# Antibody substitutions against a Psychroflexus YceI-like protein

Our target is a lipid/polyisoprenoid-binding YceI-like domain-containing protein from Psychroflexus.

Target sequence: MTIGLALQAQEKFNFTNHKILIEGTSNIHDWEMEVEEADGFIEMKMENDKLNISNISLTIPIKSMKSGKGKMDSNTYEALKEEKNPNITFSFLEATQLEKTGNFTYTANLKGNLSIAGNTQVVSIPVEIDNNQTSLVANYTITMTDFGVDPPTAMFGTIKTGDAVNINFNLNYNKQ

Starting antibody Fv, with heavy chain (HC) and light chain (LC) each numbered sequentially: VH: QVQLQQPGTDLVKPGASVKLSCKASGYPVNISALHWVKQRPGQGLEWIGNIFFSDGETNQNEKFKNKATLTVDKSSSTAYMHLSSLTSEDSAVYYCAINGTYNFYWGQGTTLTVSS VL: DIVMTQSQKFMSTSVGDRVSVTCKASQNIGSNLAWYQQKPGQSPKALIYSASSRASGVPDRFTGSGSGTDFTLTISDVQSEDLTEYFCEQYYSLPLTFGGGTKLEIK

A model of the two together, with the target as the first chain:
């Protein structure tokens, strides 16, 4: 009987590259912000072609969110109460509906605590994982008011931002 | 490949009502707004209003406040404009449009003719 | 409402020429201006947004310039398919408003 084979540990993979887009609309036109900094990791292992995910963490500094328009950026930071809440964070609770979809590809729902502007909501984010490309991809829509965030306005309230915001995640990971 | 699909023509009698449609595909409409624009021959373009797909909130040009009612069906990615009490002045091409971050997309337009 | 004025309704040009279409806003709109091309029987096609940014798939010969109240669409090396109508739109505030249009014709 081989004891060593029964005690394989989860491996930690740091997110080394990211493309994270935050997309929304207003009563005038659609807008986009790109996240310039993000830190995090995924802990997972492979057993007999089955993926097991034990942890995921992602931290996004609010000041790293850029639209290319300094006024829009500063309005966003104020709306997200950045001075007291400098980061958006995701903390893993569990993975559900984990299914293999190809030789190196999987889908799952990542349940976790999403914290924005000092408010935390439990969310379930559908993800696609490709262990050949070492990528995790997600597309998820939030409602700002669910996190106590009033959508930003401009021009004395005549320009109003839509409440629904989509976050597109493209993350790469590597062993640490 | 963004597409905004509109019926090509509609013919209606004065005093009637009509419901024009615009179905979006190839675009994330759940986080977008849909705009309606009127073009009469020789008279240029007039913005009628817009509607958020996510919650149905509207912004309308005051000129059209009592003429047009905007709605959406999120499940079909379709926007509707209801025009009431039709007169010959409502004969026009009606476009739907999305003002995207990096491009502004237009439907092909519905030509509405109000004729007795 | 912000009034958008295209003072020239018609302009004559030749294939290969450089032509400039102008648009004036009744108040400062910053760079919140778009240019459209519309061929007969077709919907508008966006050429320029944010006063000077080309929309995807628009040839390099179309350039936008200006800010504030005075804006210009320049077409270099005019092609025969460019001999159609152009109009501007402000999207600084609601209601959105459009210029009256400028038709480019062969000289």
């Amino acid at each position: 009987m081989t004891i060593g084979l029964a005690l394989q540990a989860q491996e930690k993979f740091n997110f080394t590259n990211h493309k994270i887009l935050i997309e929304g609309t207003s009563n005038i036109h659609d807008w986009e912000m790109e996240v310039e900094e993000a830190d995090g990791f995924i802990e997972m292992k492979m057993e007999n072609d089955k993926l097991n995910i034990s942890n995921i963490s992602l931290t996004i500094p609010i000041k790293s969110m850029k639209s290319g328009k300094g006024k829009m950026d500063s309005n966003t930071y104020e709306a997200l109460k950045e001075e007291k809440n400098p980061n958006i964070t995701f903390s893993f609770l569990e993975a559900t509906q984990l299914e293999k979809t190809g030789n190196f590809t999987y889908t799952a729902n990542l349940k976790g605590n999403l914290s924005i502007a000092g408010n935390t909501q439990v969310v379930s984010i559908p993800v696609e994982i490709d262990n050949n490309q070492t990528s995790l991809v997600a597309n998820y829509t939030i409602t700002m008011t669910d996190f106590g965030v009033d959508p930003p306005t401009a021009m004395f309230g005549t320009i109003k931002t839509g409440d629904a915001v989509n976050i597109n995640f493209n993350l790469n990971y590597n062993k640490q | 490949q963004v597409q905004l699909q509109q019926p090509g023509t509609d013919l209606v009698k004065p005093g009637a009502s009509v419901k024009l449609s615009c179905k979006a595909s190839g675009y994330p409409v759940n986080i977008s707004a849909l705009h309606w624009v009127k073009q009469r021959p020789g008279q240029g373009l007039e913005w009628i209003g817009n509607i958020f797909f996510s919650d149905g909130e509207t912004n309308q040009n005051e000129k059209f406040k009592n003429k047009a009612t905007l709605t959406v069906d999120k499940s079909s990615s379709t926007a509707y404009m209801h025009l009431s009490s039709l007169t010959s002045e409502d004969s026009a091409v009606y476009y739907c449009a999305i003002n995207g971050t990096y491009n502004f997309y237009w439907g092909q337009g519905t030509t509405l003719t109000v004729s007795s | 409402d912000i009034v958008m004025t295209q003072s020239q309704k018609f302009m004559s040009t030749s294939v290969g020429d450089r032509v400039s279409v102008t648009c004036k806003a009744s108040q400062n709109i910053g760079s919140n201006l778009a240019w459209y091309q519309q061929k007969p029987g077709q919907s508008p096609k966006a050429l320029i947004y944010s006063a000077s940014s080309r929309a995807s798939g628009v040839p390099d010969r179309f350039t936008g310039s200006g800010s504030g109240t005075d804006f210009t669409l320049t077409i270099s090396d005019v092609q025969s398919e460019d001999l159609t109508e152009y109009f501007c739109e402000q999207y600084y505030s609601l209601p959105l408003t459009f210029g009256g249009g400028t038709k480019l014709e062969i000289k």

Every structure and binding effect here is predicted by computation, and none is measured at the bench.

## HC p.Gly100Lys/HC p.Thr101Lys/LC p.Tyr91Leu

We begin with HC p.Gly100Lys/HC p.Thr101Lys/LC p.Tyr91Leu, which is predicted to bind far worse than the starting design, our template. In the template, HC Gly100 grazes target Asp30, HC Thr101 hydrogen-bonds to the backbone of target Asp30 and Trp31, and LC Tyr91 rests against target Ile28 and His29. The mutant cannot be placed reliably on the target. Long, charged lysines may crowd CDR-H3, but we cannot single out any substitution. We keep the template.

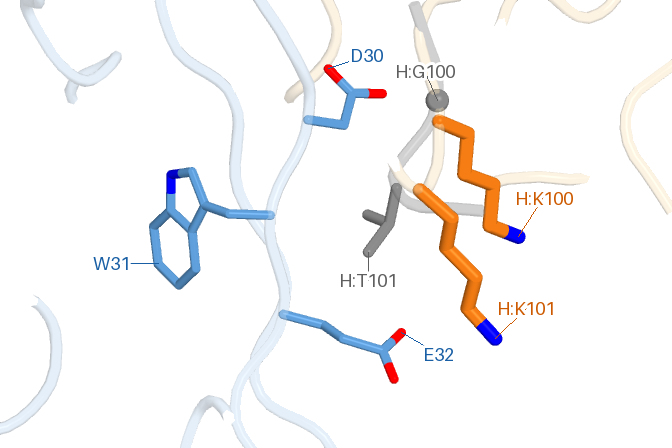
HC p.Gly100Lys/HC p.Thr101Lys beside target Asp30, Trp31 and Glu32, with old side chains gray, new ones orange and target residues blue. The close-ups each come from a single predicted structure, whose polar contacts are dashed; the text goes by what most predictions agree on, which may be fewer bonds.

## HC p.Ala33Tyr

HC p.Ala33Tyr, in CDR-H1, is predicted to diminish binding sharply. The alanine lightly touches target Thr25, Ser26 and Asp30, while the tyrosine mutant yields no dependable complex. A light touch need not mean spare room: there is probably space here for a methyl group and too little for a ring. Alanine stays.

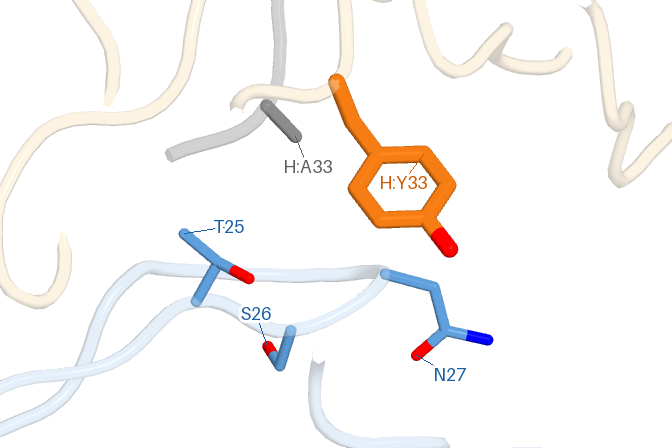
HC p.Ala33Tyr with target Thr25, Ser26 and Asn27.

## LC p.Leu96Gly

With LC p.Leu96Gly, predicted binding is reduced. This CDR-L3 leucine lies against Ile28, a hydrophobic residue in a target loop, and glycine keeps no lasting contact. Removing the side chain presumably leaves part of that isoleucine uncovered, so we retain leucine.

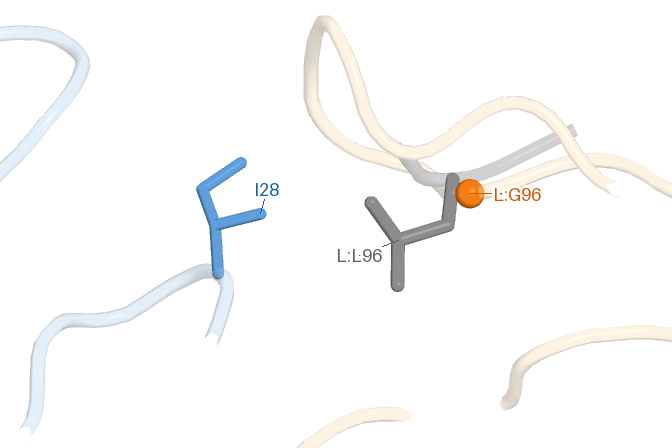
LC p.Leu96Gly with target Ile28.

## HC p.Ile31Phe/HC p.Phe52Tyr/HC p.Asn99Asp

The mutant HC p.Ile31Phe/HC p.Phe52Tyr/HC p.Asn99Asp is predicted to be highly deleterious. Consider what the original residues do. HC Ile31 sits on target Glu23, Gly24 and the stretch from Ala164 to Asn166. HC Phe52 covers target Thr25 through Asn27, plus Gly162. HC Asn99 hydrogen-bonds to the backbone of target Ile28, leans on His29 and pairs backbone to backbone with Asp30.

The mutant has no trustworthy binding mode. Added bulk could be responsible, as could a negative charge near target Asp30. We cannot separate these, and carry nothing forward.

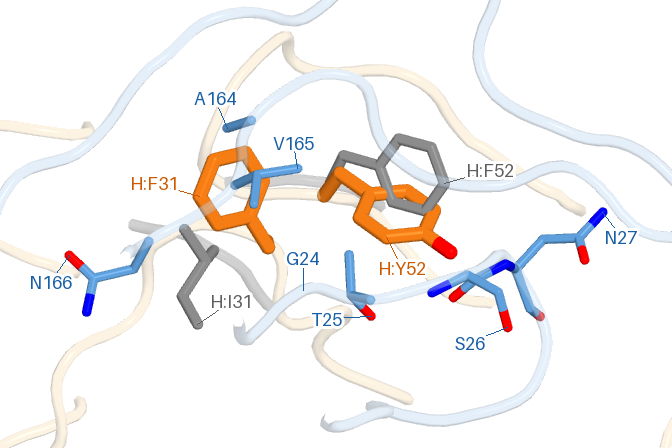
HC p.Ile31Phe/HC p.Phe52Tyr, overlaid on the template's pose, with target Gly24 to Asn27 and Ala164 to Asn166.

## HC p.Ile31Leu

HC p.Ile31Leu alone is predicted to bind much worse. The isoleucine's fit around target Gly24 and Ala164 gives way to an uncertain placement of the whole antibody. Leucine is just as large and similarly hydrophobic, but branches one carbon farther out. That suggests shape matters at this CDR-H1 position, and isoleucine remains.

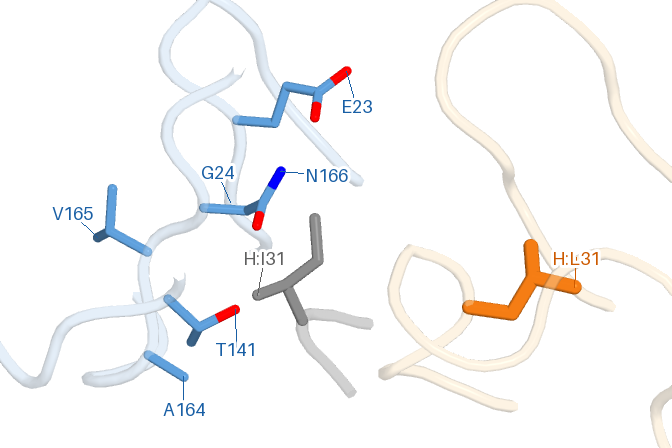
HC p.Ile31Leu, overlaid on the template's pose, with target Glu23, Gly24, Thr141 and Ala164 to Asn166.

## HC p.Ile98Val

Next, HC p.Ile98Val is predicted to be very harmful. The isoleucine only brushes target Asp30, yet shortening it by one carbon leaves no convincing complex. The contacts do not explain this, though the residue may support CDR-H3 from within. The template stands.

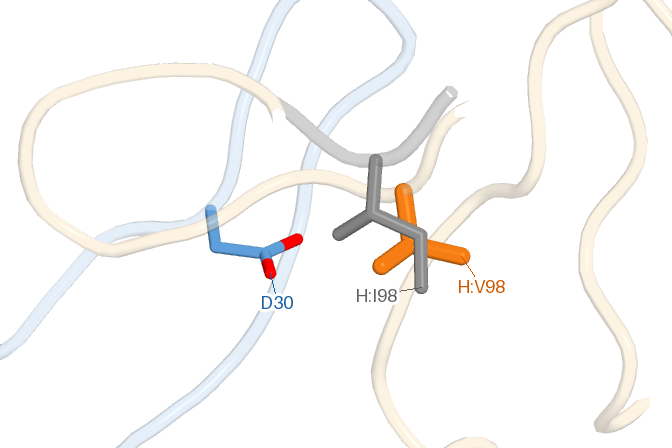
HC p.Ile98Val, overlaid on the template's pose, with target Asp30.

## LC p.Tyr91Leu

On its own, LC p.Tyr91Leu is predicted to boost binding. Tyrosine contacts both Ile28 and His29 of the target, whereas leucine keeps just Ile28. A compact aliphatic side chain may simply fit that isoleucine more comfortably. Notice that this substitution was also in our first mutant, whose poor result now points toward one or both lysines. This mutant becomes the template.

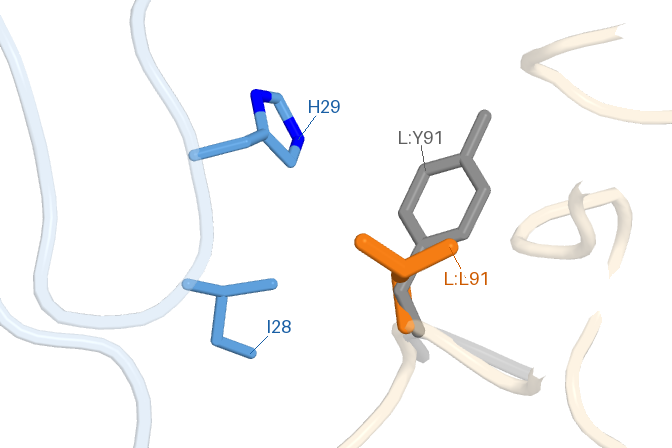
LC p.Tyr91Leu with target Ile28 and His29.

## HC p.Gly100Met

Predicted binding is greatly reduced by HC p.Gly100Met. Glycine just reaches target Asp30, and with methionine the antibody finds no reliable position. Methionine is uncharged, so the problem is more likely its bulk, or the loss of a backbone shape that glycine permits. We keep glycine.

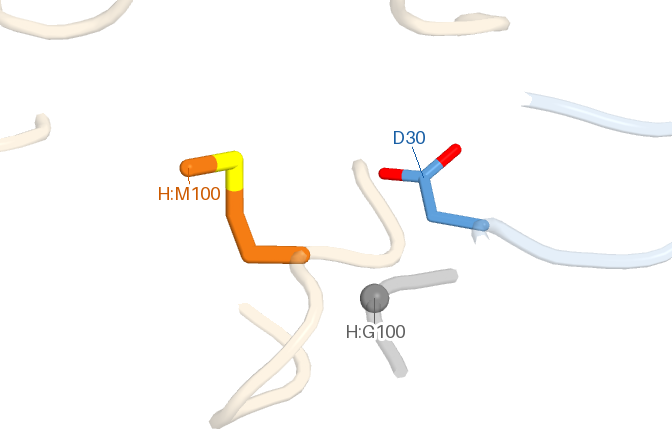
HC p.Gly100Met with target Asp30.

## HC p.Phe52Asp/HC p.Asn59Asp/LC p.Leu91Gln

Together, HC p.Phe52Asp/HC p.Asn59Asp/LC p.Leu91Gln are predicted to diminish binding. At HC 52, a ring lying across target Thr25 to Asn27 becomes a carboxylate that skims Thr25 and Gly162. At LC 91, firm contact with target Ile28 becomes a faint touch on Ile28 and His29.

There are gains: HC Asp59 hydrogen-bonds to target Asn27, which asparagine only grazed, HC Asn50 settles against that same residue, and the HC Ala33 backbone bonds to target Thr25. They apparently fail to repay the lost hydrophobic contact, though we cannot apportion the cost. The template is unchanged.

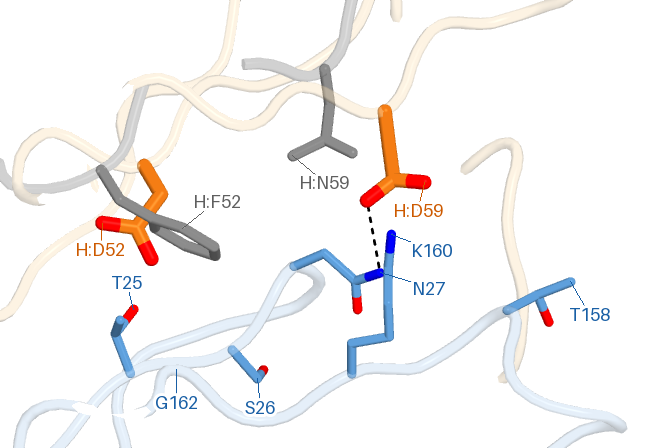
HC p.Phe52Asp/HC p.Asn59Asp with target Thr25, Ser26, Asn27, Thr158, Lys160 and Gly162.

## HC p.Tyr27His

HC p.Tyr27His is predicted to be beneficial. In the current template, this CDR-H1 tyrosine hardly reaches target Asp30. Histidine instead hydrogen-bonds to Glu23, Asn139 and Asn166 on the target's strands. Its smaller ring can both donate and accept hydrogen bonds, which plausibly suits this polar patch. The gain comes even though HC Ile31 loses target Val165 and Asn166, and HC Thr101 loses its bond to the target Asp30 backbone. We adopt this mutant as the template.

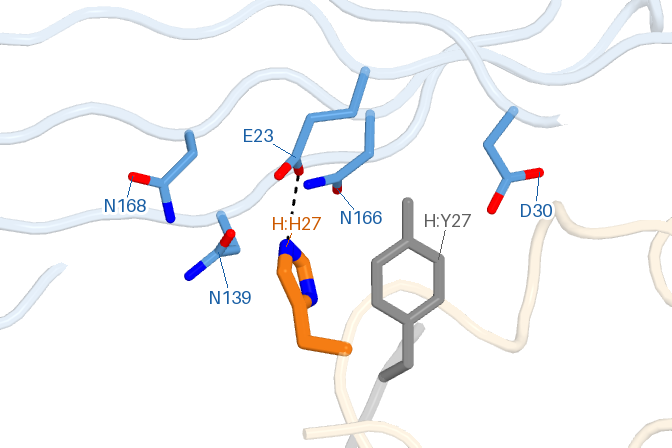
HC p.Tyr27His with target Glu23, Asp30, Asn139, Asn166 and Asn168.

## LC p.Tyr92Arg

With LC p.Tyr92Arg, predicted binding is essentially unchanged. The CDR-L3 tyrosine makes glancing contact with target Ile28, Phe156, Thr158 and Ile159, while arginine lies against Phe156. One firmer contact seems to be worth about as much as the loose ones it replaces. Tyrosine stays in the template.

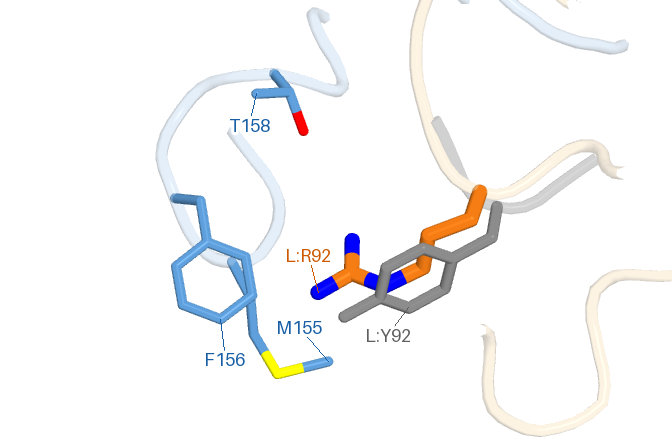
LC p.Tyr92Arg with target Met155, Phe156 and Thr158.

## HC p.Glu57Asp

HC p.Glu57Asp, in CDR-H2, is predicted to be neutral. Glutamate has no persistent partner in the template, whereas aspartate forms a salt bridge with target Lys160. Why no benefit? Perhaps the pair is exposed, and water satisfies both charges nearly as well. We stay with glutamate.

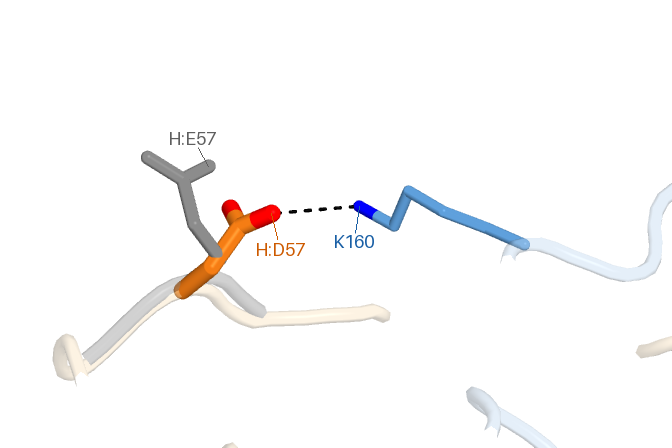
HC p.Glu57Asp with target Lys160.

## HC p.Phe52Leu/HC p.Ser54Phe/LC p.Ser93Gln

The combination HC p.Phe52Leu/HC p.Ser54Phe/LC p.Ser93Gln is predicted to bind better. HC Leu52 gives up the ring's close fit and only skims target Thr25, Ser26 and Gly162. At HC 54, where serine just touched target Ala164, phenylalanine spreads over Thr141, Thr143 and Ala164, whose methyl groups offer a nonpolar surface. LC Gln93 rests on target Thr158, which serine merely brushed. Meanwhile, HC His27 moves against target Glu23 and loses its bond to Asn139.

The new surface coverage may outweigh the loss at HC 52, but no substitution can take the credit alone. All three enter the template.

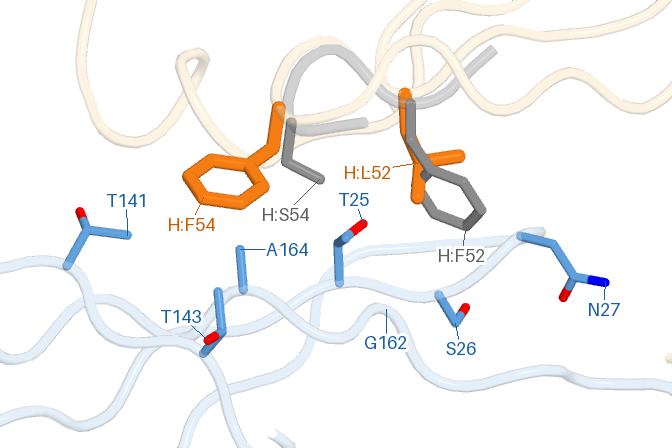
HC p.Phe52Leu/HC p.Ser54Phe with target Thr25 to Asn27, Thr141, Thr143, Gly162 and Ala164.

## HC p.Gly100Ser

HC p.Gly100Ser is predicted to be harmful. Serine presses on target Asp30 more than glycine does, HC His27 regains target Asn139, and the HC Ala33 backbone bonds to target Thr25. But HC Asn99 loses its bond to the target Ile28 backbone and its contact with His29, and HC His35 no longer nestles against Ile28. Even a small side chain seems to disturb the hold on this target loop, consistent with the larger penalty for methionine. Glycine remains.

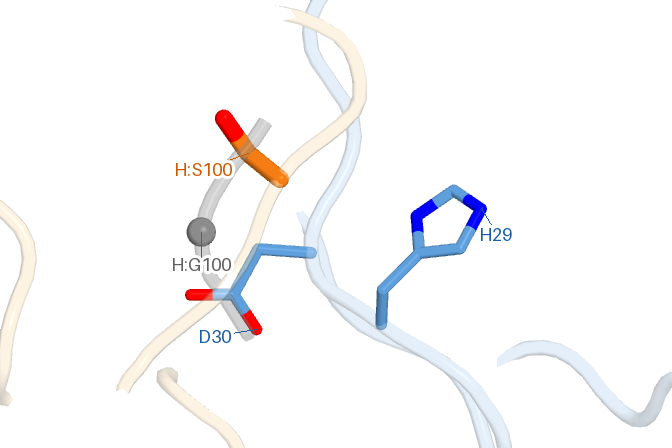
HC p.Gly100Ser with target His29 and Asp30.

## HC p.Asn50Tyr

HC p.Asn50Tyr is predicted to bind far worse. The CDR-H2 asparagine hydrogen-bonds to the backbone of target Asn27, while tyrosine only leans on that residue. HC His27 also loses its close fit with target Glu23, and HC His35 with Ile28, although HC Thr101 recovers its bond to the Asp30 backbone. The ring probably displaces its neighbors while leaving a backbone group without its partner. We keep asparagine.

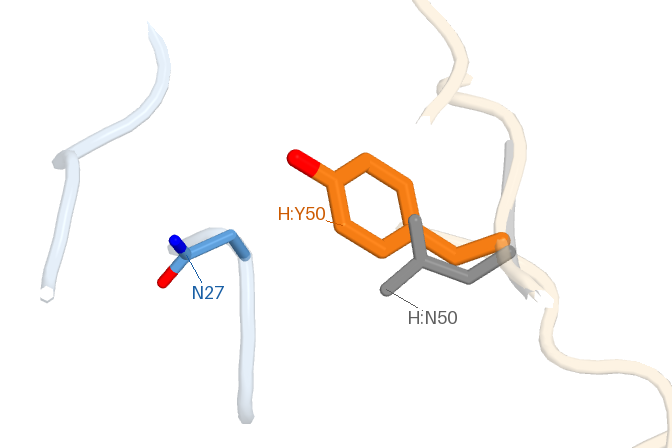
HC p.Asn50Tyr with target Asn27.

## What this target wants from a binder

Our best design carries HC p.Tyr27His/HC p.Phe52Leu/HC p.Ser54Phe/LC p.Tyr91Leu/LC p.Ser93Gln. It is predicted to bind far better than the starting antibody, with a confidently modelled interface.

Final sequence: VH: QVQLQQPGTDLVKPGASVKLSCKASGHPVNISALHWVKQRPGQGLEWIGNILFFDGETNQNEKFKNKATLTVDKSSSTAYMHLSSLTSEDSAVYYCAINGTYNFYWGQGTTLTVSS VL: DIVMTQSQKFMSTSVGDRVSVTCKASQNIGSNLAWYQQKPGQSPKALIYSASSRASGVPDRFTGSGSGTDFTLTISDVQSEDLTEYFCEQLYQLPLTFGGGTKLEIK

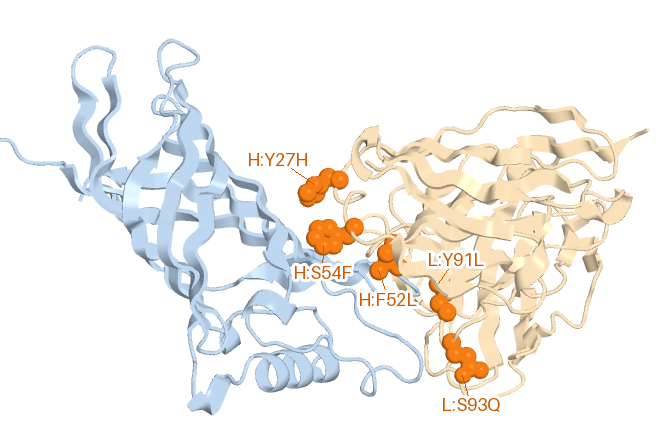
The final complex, with the target pale blue, the antibody pale orange and side chains that differ from the start as orange spheres.

So what do the predictions favor? First, they favor a close hold on the target from Asn27 to Glu32. Aliphatic leucines at LC 91, 94 and 96 surround target Ile28. Polar residues meet the target's backbone: HC Asn50 at Asn27, HC His35 and Asn99 at Ile28, and HC Thr101 at Trp31. HC Ser32 and Tyr102 add hydrogen bonds to target Asp30 and Glu32.

Second, they favor matching the chemistry of the target's strands: histidine at HC 27 for Glu23 and Asn166, and isoleucine at HC 31 over Gly24 and Ala164. HC Phe54 on the target's threonines and LC Gln93 on Thr158 are favored as a package with HC Leu52. The edges look more forgiving. Either acid serves at HC 57, where the retained glutamate reaches target Lys160 in the final model, and LC 92 accepts tyrosine or arginine.

Finally, the predictions argue against rings at HC 33 and 50, side chains at HC 100, stripping LC Leu96, and even the conservative swaps tried at HC Ile31 and Ile98. They favor a snug fit around the target's Ile28 loop over new contacts gained at its expense.